The target here is an HTH luxR-type domain-containing protein from Hahella.

Target sequence: MVTKGNDLPTVYRSAPAEDDLLPSLARLSGVPISIREAQTIGLWLCGLSAKESSQVLGLSPRTVETYRENIKNKFSITNKIKFFDLLIRNKLHIPLVLMGGSYITEYQSNHQDQPLQATG
Starting binder sequence: MDFEKVKKEAVEYVKKNNPEYADLAEKALDTMIEYYEKGGPKSSEEFLKAMILVMNFFANAGKGLVSD

Computed backbone of the complex, before any changes:
């Protein structure tokens, strides 16, 4: 853990900063959560399948499936509504979706598809 | 950008496609708008994209980590 001091302030009290994401996830799961596992959760919250996530992250689909299996075990996921509610109550969905969205934006700029755009 | 209008439309879309998740989608989007209003993301375009991604997640919930 080496990232410190250069992020936006955590004046929102309940919302973790980006450098607190992995520790916050670990507190919820009770075990360490890797950056790749957090990226996988973020892309899941962004609505991507394992295949789509693998394309965005530059990984194999099998590697993403392994991360998803590890996440399922680490959070003891038996009820997806309770899992998502837990993330939302801790405002972890915000840094997770923003991180996932940045990866999707980078991927889209290289492929010029519009899978998720609804322009206002 | 009128993020409250975007939220209302997104929640309606979730209600039509996956009503079980509509309340949770609304909670998620409400907290995102609060975060934005407190100076969170630097770009309204990036933030709009994030809200749309959340909408799509809840509209299609049941893919990925858990089975239905």
């Amino acid at each position: 853990m080496v990232t410190k001091g250069n992020d936006l302030p955590t004046v929102y009290r309940s919302a973790p900063a980006e450098d607190d994401l992995l520790p916050s996830l670990a507190r919820l799961s009770g075990v360490p959560i890797s950056i790749r596992e957090a990226q996988t959760i973020g892309l899941w919250l962004c609505g991507l399948s394992a295949k789509e996530s693998s394309q965005v992250l530059g990984l194999s689909p099998r590697t993403v499936e392994t991360y998803r299996e590890n996440i399922k075990n680490k959070f003891s996921i038996t009820n997806k509504i309770k899992f998502f509610d837990l993330l939302i109550r801790n405002k972890l969905h915000i840094p997770l979706v923003l991180m996932g969205g940045s990866y999707i934006t980078e991927y889209q700029s290289n492929h010029q598809d519009q899978p998720l755009q609804a322009t206002g | 950008m009128d993020f409250e209008k975007v939220k209302k439309e997104a929640v309606e879309y979730v209600k039509k496609n996956n009503p079980e998740y509509a309340d949770l989608a609304e909670k998620a989007l409400d907290t995102m708008i609060e975060y934005y209003e407190k100076g969170g993301p630097k770009s309204s375009e990036e933030f709009l994209k994030a809200m749309i991604l959340v909408m799509n997640f809840f509209a299609n919930a049941g893919k990925g980590l858990v089975s239905d």

All the structures and binding effects discussed below were computed; nothing was measured at the bench.

The first variant carried one substitution, Lys27Tyr, and was predicted to be beneficial compared with the starting design. Position 27 is in helix 2 of the binder. The original lysine made only slight contact with the target's Asp85 and Ile88, while the new tyrosine lay firmly against Ile88. The likely reason is that an aromatic ring suits a greasy isoleucine better than a charged, flexible chain does. The modelled pose also shifted somewhat, so the local contact may not be the whole story. Tyr27 was kept, making this the current lead.

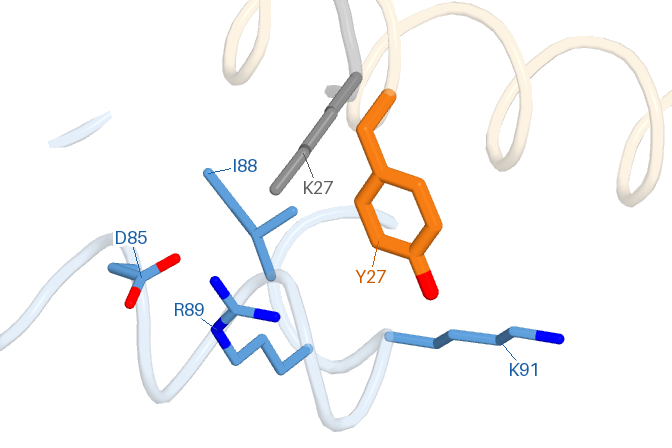
Close-up of Lys27Tyr, with the old side chain in gray, the new one in orange and the target's Asp85, Ile88, Arg89 and Lys91 in blue. Only one of the repeated predictions is pictured each time, with dashes for its possible hydrogen bonds; the text follows the consensus of the predictions, so the two can differ.

Next came Tyr21Met + Leu24Val + Thr31Gln + Leu65Ala, a set predicted to be deleterious against the current lead. In the binder's loop, Tyr21 had packed against the target's Ile81, and Met21 held no lasting contact. In helix 2, Leu24 had covered Asp85 and Ile88, but Val24 only brushed Ile88. Thr31, also in helix 2, traded its hydrogen bond to His93 for simple packing on that residue. Leu65, in the later loop, lost most of its contact with Lys80 on becoming alanine. Smaller hydrophobic side chains probably covered less of the target, though the four effects can't be separated. The lead stayed as it was.

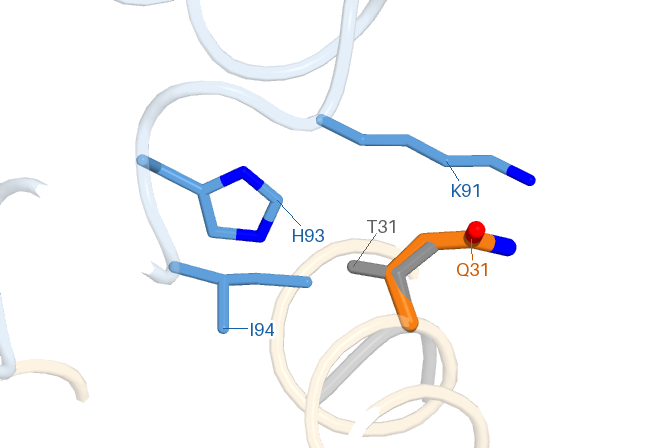
Close-up of Thr31Gln, with the target's Lys91, His93 and Ile94 shown.

Thr31Lys + Phe57Leu was predicted to be strongly deleterious. In the current lead, Thr31 hydrogen-bonded to the target's His93 from helix 2, and Phe57 in helix 3 packed against Leu45, Gly47 and Phe84. With both substitutions in place, the model no longer settled on a believable way of docking, so there were no replacement contacts to read. One possible factor is that position 31 again went from a short side chain to a much longer one, as it had with glutamine. Phe57Leu could equally be responsible. Neither substitution was kept.

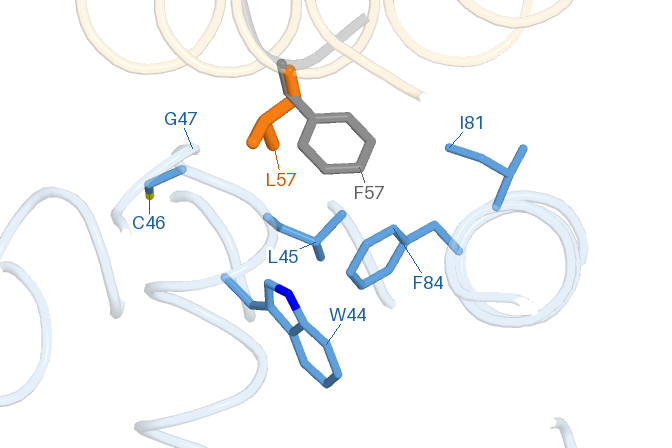
Close-up of Phe57Leu, with the variant laid onto the earlier design's pose and the target's Trp44, Leu45, Cys46, Gly47, Ile81 and Phe84 shown.

Tyr21Lys + Val66Ser was predicted to be deleterious. Both positions are in loops of the binder. Tyr21 had packed on the target's Ile81, and Lys21 made only a glancing contact with it. Position 66 had no stable target contact before or after, so the visible loss was at 21, where a charged chain is probably a poor partner for isoleucine. The pose moved as well, and the pair was never split, so that reading is tentative. The current lead kept Tyr21 and Val66.

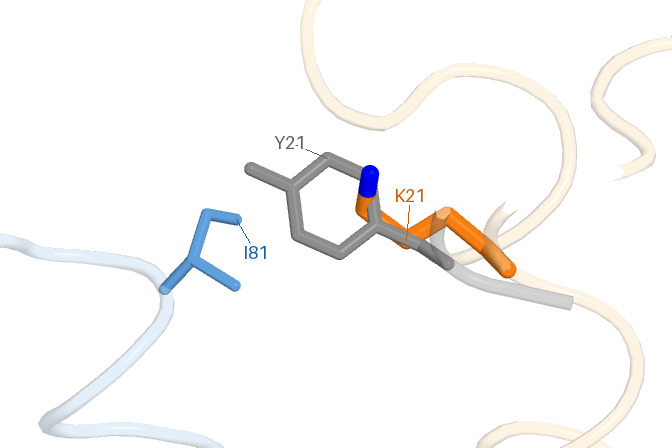
Close-up of Tyr21Lys beside the target's Ile81.

Tyr35Met + Asp68Ser was predicted to be strongly deleterious. Tyr35, in helix 2, had packed against the target's Ile94, while Asp68, at the very end of the chain, had rested against Lys80. The variant gave no dependable docked arrangement, so what Met35 and Ser68 would do is unknown. Losing the tyrosine's aromatic ring may have mattered, but serine also removed a negative charge next to a lysine, and this pair can't tell the two apart. The lead was unchanged.

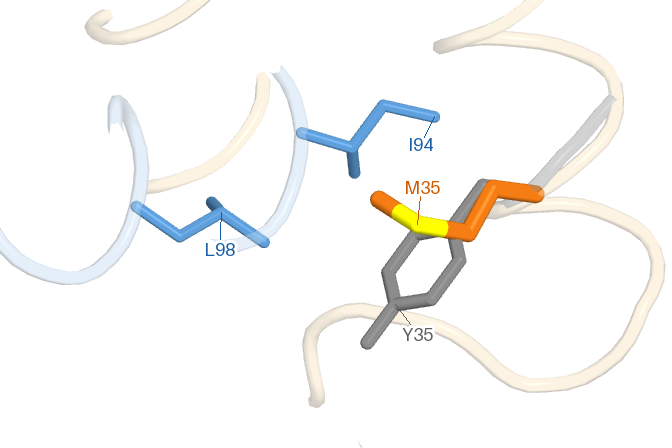
Close-up of Tyr35Met, with the variant laid onto the earlier design's pose and the target's Ile94 and Leu98 shown.

Leu24Thr + Tyr35Lys, both in helix 2, was predicted to be strongly deleterious. Leu24 had packed on the target's Asp85 and Ile88, and Tyr35 on Ile94. Once again the docking prediction was too uncertain to interpret. Both substitutions replaced hydrophobic contact surface with something more polar, which is a plausible cause given the isoleucines opposite. How much each contributed is unknown, and neither was carried forward.

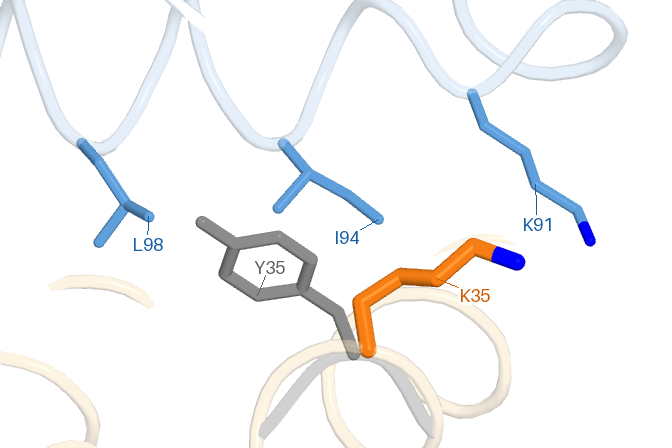
Close-up of Tyr35Lys, with the variant laid onto the earlier design's pose and the target's Lys91, Ile94 and Leu98 shown.

Ala50Gly + Phe58Leu, both in helix 3, was predicted to be deleterious, though less severely than the previous variant. Ala50 had packed against the target's Leu98, whereas Gly50 made just a faint contact with Val97. Phe58 had packed on Ile88, and Leu58 only grazed it. Glycine has no side chain to offer a hydrophobic neighbor, which may be part of the explanation. The current lead kept Ala50 and Phe58.

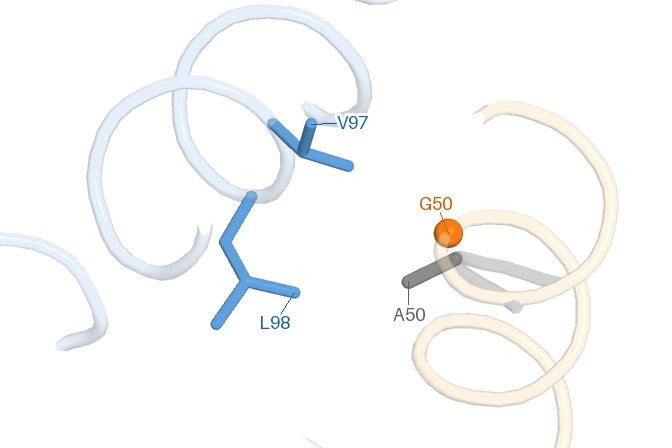
Close-up of Ala50Gly, with the target's Val97 and Leu98 shown.

Leu24Ile + Ala50Ser was predicted to be strongly deleterious. In the lead, helix 2's Leu24 packed on the target's Asp85 and Ile88, and helix 3's Ala50 packed on Leu98. The variant had no reliable predicted pose. Both substitutions are small on paper: isoleucine is just a differently branched leucine, and serine adds a single hydroxyl to alanine. The contacts don't explain why the predicted loss was so large. The lead stood.

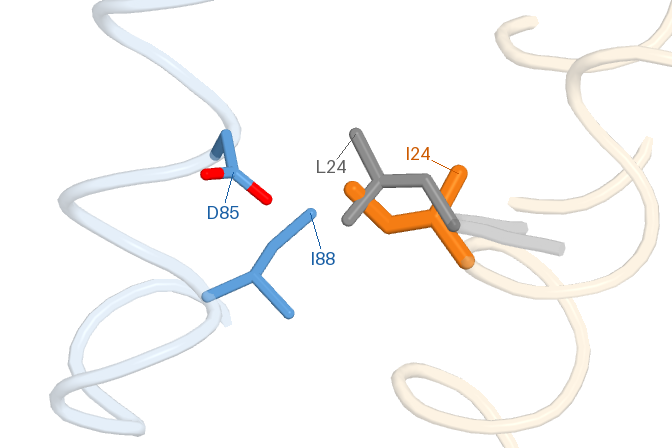
Close-up of Leu24Ile, with the target's Asp85 and Ile88 shown.

Tyr35Ile, tested alone, was predicted to be strongly deleterious. This one isolates position 35 in helix 2, where the tyrosine packed on the target's Ile94. With isoleucine there, the model couldn't place the binder with any certainty. Isoleucine is hydrophobic, so greasiness alone was evidently not enough. Together with the earlier methionine and lysine variants, this suggests that the aromatic ring itself is what counts. Tyr35 remained in the lead.

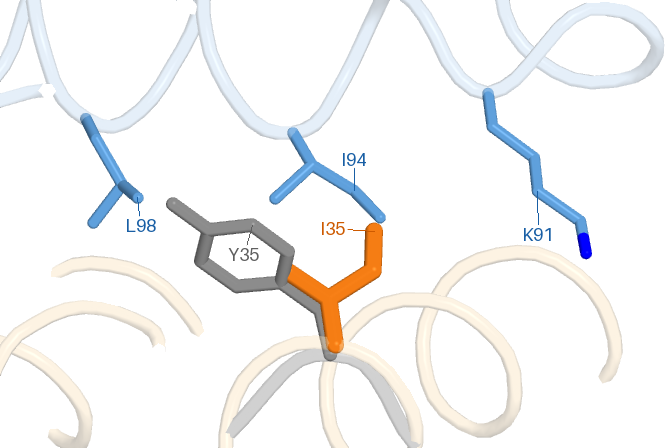
Close-up of Tyr35Ile, with the variant laid onto the earlier design's pose and the target's Lys91, Ile94 and Leu98 shown.

Ala28Ser + Leu65Phe was predicted to be strongly deleterious. In helix 2, Ala28 packed on the target's Ile88, and its backbone hydrogen-bonded to His93. Leu65, in the loop after helix 3, packed on Lys80. No trustworthy pose came out for the variant. Serine is barely larger than alanine and phenylalanine is still hydrophobic, so the old contacts offer no clear reason for such a drop. Both original residues were retained.

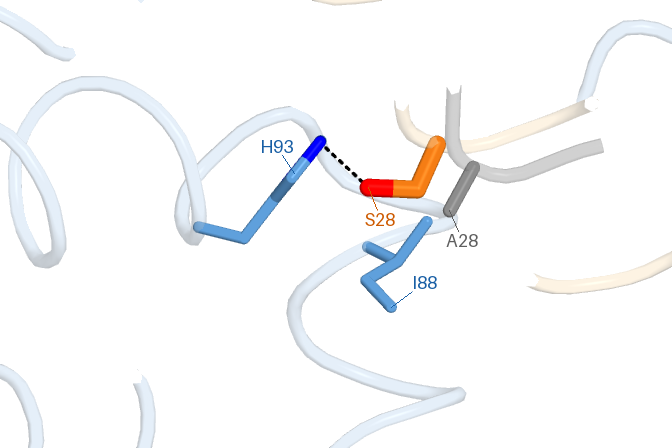
Close-up of Ala28Ser, with the target's Ile88 and His93 shown.

Ala28Arg + Leu65Ile was predicted to be strongly deleterious too. The starting contacts were the same: Ala28 against the target's Ile88, with its backbone bonded to His93, and Leu65 against Lys80. The variant's docking was again unresolved. Arginine is far bulkier than alanine, and a likely explanation is that it didn't fit where the helix sat close to the target. Leu65Ile can't be ruled out as a contributor. The lead didn't change.

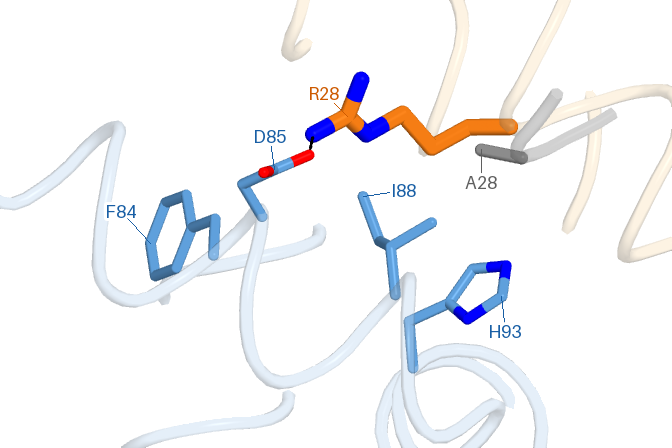
Close-up of Ala28Arg, with the target's Phe84, Asp85, Ile88 and His93 shown.

Phe57Tyr + Leu65Asn was predicted to be strongly deleterious. Phe57, in helix 3, had packed on the target's Leu45, Gly47 and Phe84, and Leu65 on Lys80. The model found no stable answer for how this variant would sit. Tyrosine keeps the ring and adds only a hydroxyl, so the listed contacts don't show which substitution did the damage, or how. The lead kept Phe57 and Leu65.

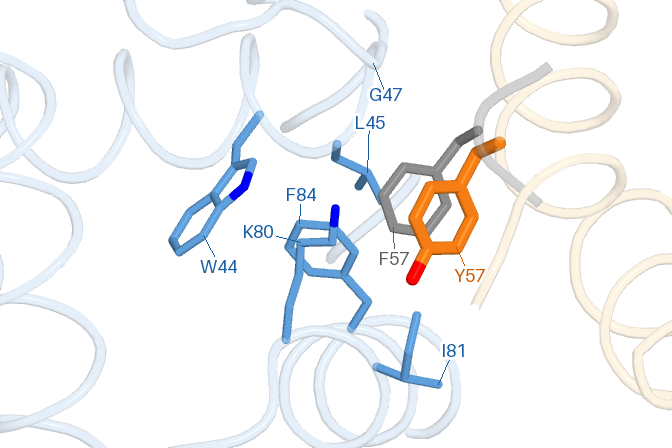
Close-up of Phe57Tyr, with the target's Trp44, Leu45, Gly47, Lys80, Ile81 and Phe84 shown.

Phe47Pro + Leu53Lys, both in helix 3, was predicted to be strongly deleterious. Phe47 had made only a marginal contact with the target's Leu98, while Leu53 had packed on Cys46. Confidence in the docked structure was lost. Proline commonly disrupts helices, so it may have disturbed the whole segment, but lysine at 53 arrived at the same time and could also be to blame. Neither went into the lead.

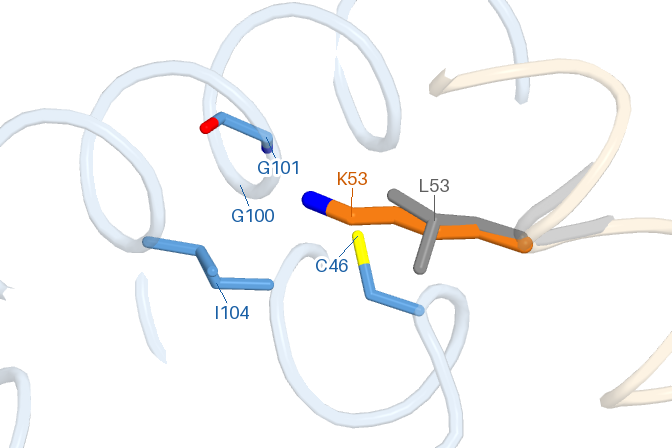
Close-up of Leu53Lys, with the variant laid onto the earlier design's pose and the target's Cys46, Gly100, Gly101 and Ile104 shown.

Leu53Phe + Phe57Gln, also in helix 3, was predicted to be beneficial. Leu53 had packed only on the target's Cys46; Phe53 reached Cys46, Gly101 and Ile104. Gln57 gave up packing on Leu45 and Gly47, kept Phe84, and gained side-chain hydrogen bonds to the backbone of Trp44 and Leu45. The pose shifted, and the binder's Ala61 newly packed on Ile81. The larger phenylalanine at 53 probably covers more of the target, but the gain belongs to the pair. Both became part of the current lead.

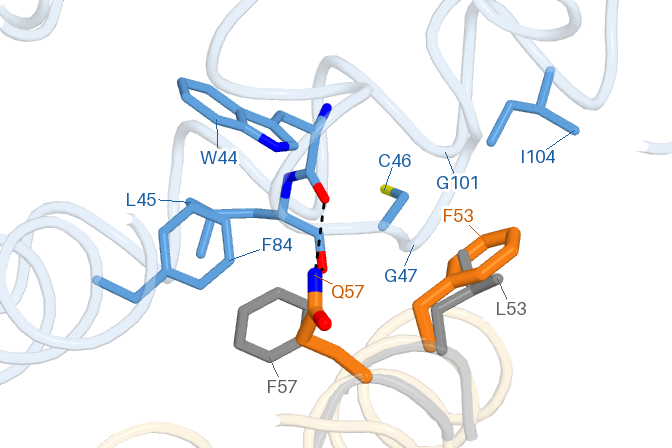
Close-up of Leu53Phe and Phe57Gln, with the target's Trp44, Leu45, Cys46, Gly47, Phe84, Gly101 and Ile104 shown.

Pro41Val + Glu46Arg was predicted to be beneficial over that new lead. Val41, in the loop before helix 3, packed on the target's Leu98 just as Pro41 had. At 46, in helix 3, glutamate's hydrogen bond to Ser14 gave way to a richer set: a salt bridge with Glu18, hydrogen bonds to Ser102 and the backbone of Leu98, and packing on Leu98. Arginine's positive charge is a natural match for Glu18, which may have helped. Gln57 also adjusted, packing on Leu45 and Gly47 but losing its bond to Leu45's backbone. Both substitutions were carried forward.

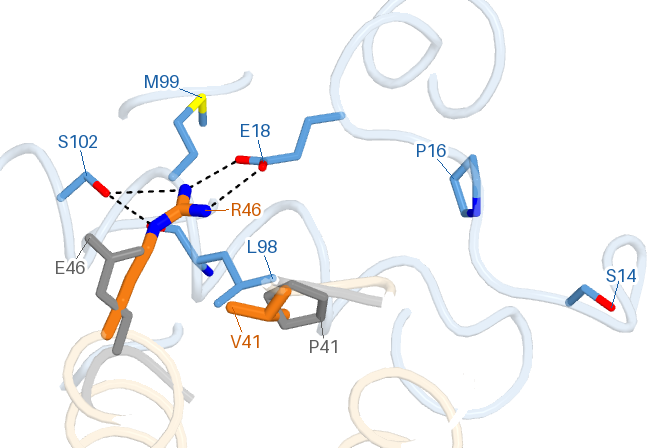
Close-up of Pro41Val and Glu46Arg, with the target's Ser14, Pro16, Glu18, Leu98, Met99 and Ser102 shown.

Ala61Leu + Gly62Phe, in the loop after helix 3, was predicted to be strongly deleterious. Ala61 had packed on the target's Ile81 and Gly62 had lightly touched Lys80; neither replacement held a steady contact. The pose shifted, and losses spread: Ala28's backbone bond to His93 disappeared, as did Arg46's salt bridge with Glu18 and its bond to the backbone of Leu98. Going from glycine to phenylalanine adds a lot of bulk, which may have pushed the binder out of place. The lead kept Ala61 and Gly62.

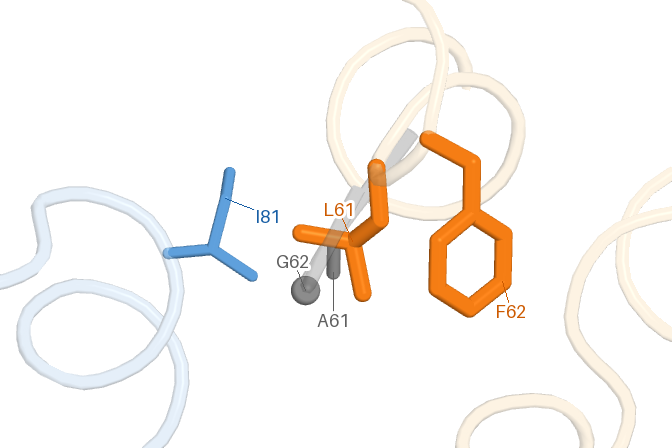
Close-up of Ala61Leu and Gly62Phe, with the old binder laid onto the new pose and the target's Ile81 shown.

Lys49Arg, a single substitution in helix 3, was predicted to be strongly deleterious. Lys49 had only just touched the target's Thr105, and Arg49 had no lasting contact. The pose shifted. Binder residues Met32 and Phe47 gained packing on Val97, and Arg46 on Ile104, but Ala28's backbone bond to His93, Tyr35's packing on Ala15 and Arg46's salt bridge with Glu18 were lost. Since the charge was conserved, the contacts at 49 don't explain the size of the effect. Lys49 stayed.

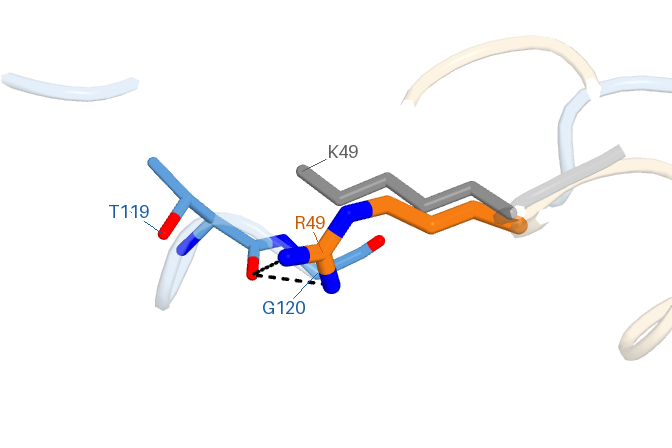
Close-up of Lys49Arg, with the old binder laid onto the new pose and the target's Thr119 and Gly120 shown.

Glu45Lys + Phe47Met + Phe58Leu + Ala61Ile was predicted to be beneficial. Position 45, in helix 3, had no steady target contact before or after. Met47 packed on the target's Leu98, where Phe47 had held nothing stable. Leu58 kept only a trace of Phe58's packing on Ile88. In the loop, Ile61 extended Ala61's contact with Ile81 to include Lys80 and Phe84. Elsewhere, Ala50 packed on Leu98 and Phe53 on Val97, while Tyr35 lost Ala15, Val41 lost Leu98 and Arg46 lost its salt bridge with Glu18. Added hydrophobic surface at 61 is a reasonable partial explanation, but the four came as a set. All were adopted into the current lead.

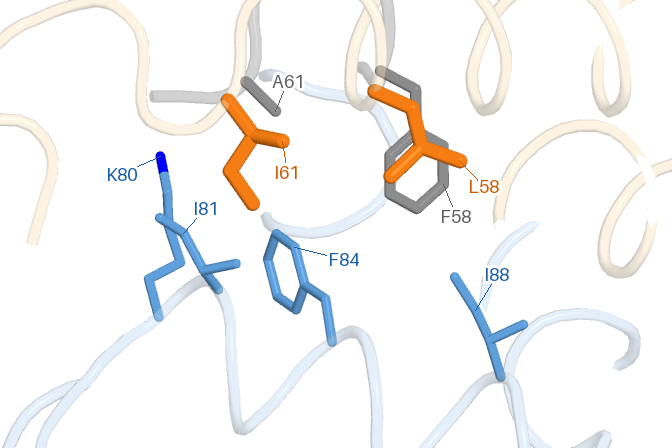
Close-up of Phe58Leu and Ala61Ile, with the target's Lys80, Ile81, Phe84 and Ile88 shown.

Tyr21Trp + Tyr27Glu was predicted to be strongly deleterious. Tyr21 had packed on the target's Ile81 from its loop, and Tyr27 on Ile88 from helix 2. The variant lost any well-defined docking. Glutamate puts a negative charge where an aromatic ring had faced isoleucine, a likely problem, although Trp21 was never tested separately. Both tyrosines were kept.

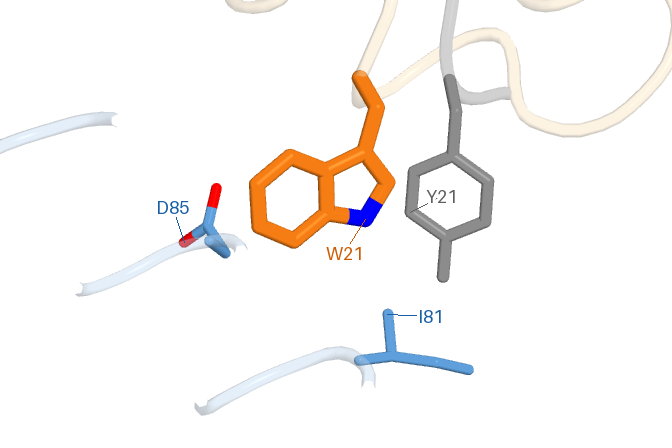
Close-up of Tyr21Trp, with the variant laid onto the earlier design's pose and the target's Ile81 and Asp85 shown.

The best design overall was therefore the lead carrying Lys27Tyr, Pro41Val, Glu45Lys, Glu46Arg, Phe47Met, Leu53Phe, Phe57Gln, Phe58Leu and Ala61Ile. It was predicted to be a large improvement on the starting design, with a confidently modelled interface.

Final binder sequence: MDFEKVKKEAVEYVKKNNPEYADLAEYALDTMIEYYEKGGVKSSKRMLKAMIFVMNQLANIGKGLVSD

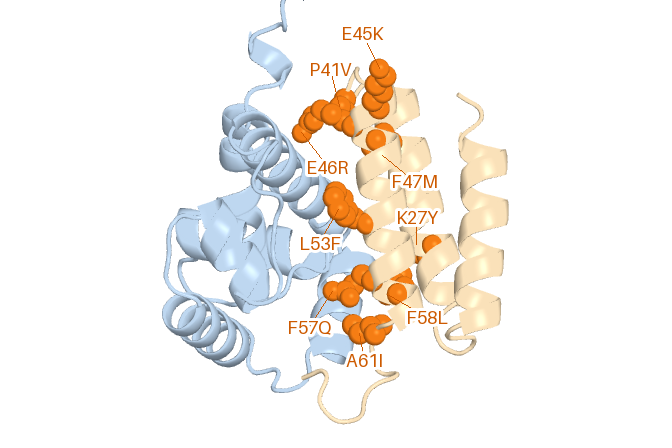
The whole final complex, with the target in pale blue, the binder in pale orange and the side chains that differ from the start as orange spheres.

Taken together, the predictions favor a binder that offers this target a mostly hydrophobic face, with polar groups in a few chosen spots. The clearest lesson is at helix 2. Position 35 wants tyrosine against the target's Ile94 and Leu98: isoleucine failed alone, and methionine and lysine failed in pairs. Position 27 favors tyrosine over lysine against Ile88. Leu24, Ala28 and Thr31 are best left alone, since every replacement tried there came out worse, though always alongside other substitutions. The same caution applies to Tyr21 against Ile81.

On helix 3, the predictions favor phenylalanine at 53, near Cys46, Val97 and Ile104, with glutamine at 57 bonding to the backbone of Trp44 and packing on Phe84. Those two were only tested together. Arginine at 46 suits the Leu98 and Ser102 region; its salt bridge with Glu18 seems dispensable, as the lead improved without it. Small Ala50 is worth keeping beside Leu98, and methionine at 47 packs there too. In the loop, isoleucine at 61 covers Lys80, Ile81 and Phe84, whereas leucine there, paired with phenylalanine at 62, did badly.

What to avoid, then, is charge facing the isoleucines, bulk at 28 or 62, and proline within helix 3, with the caveat that most of these came from combined variants. Lys49 should also stay, even though its contacts don't say why.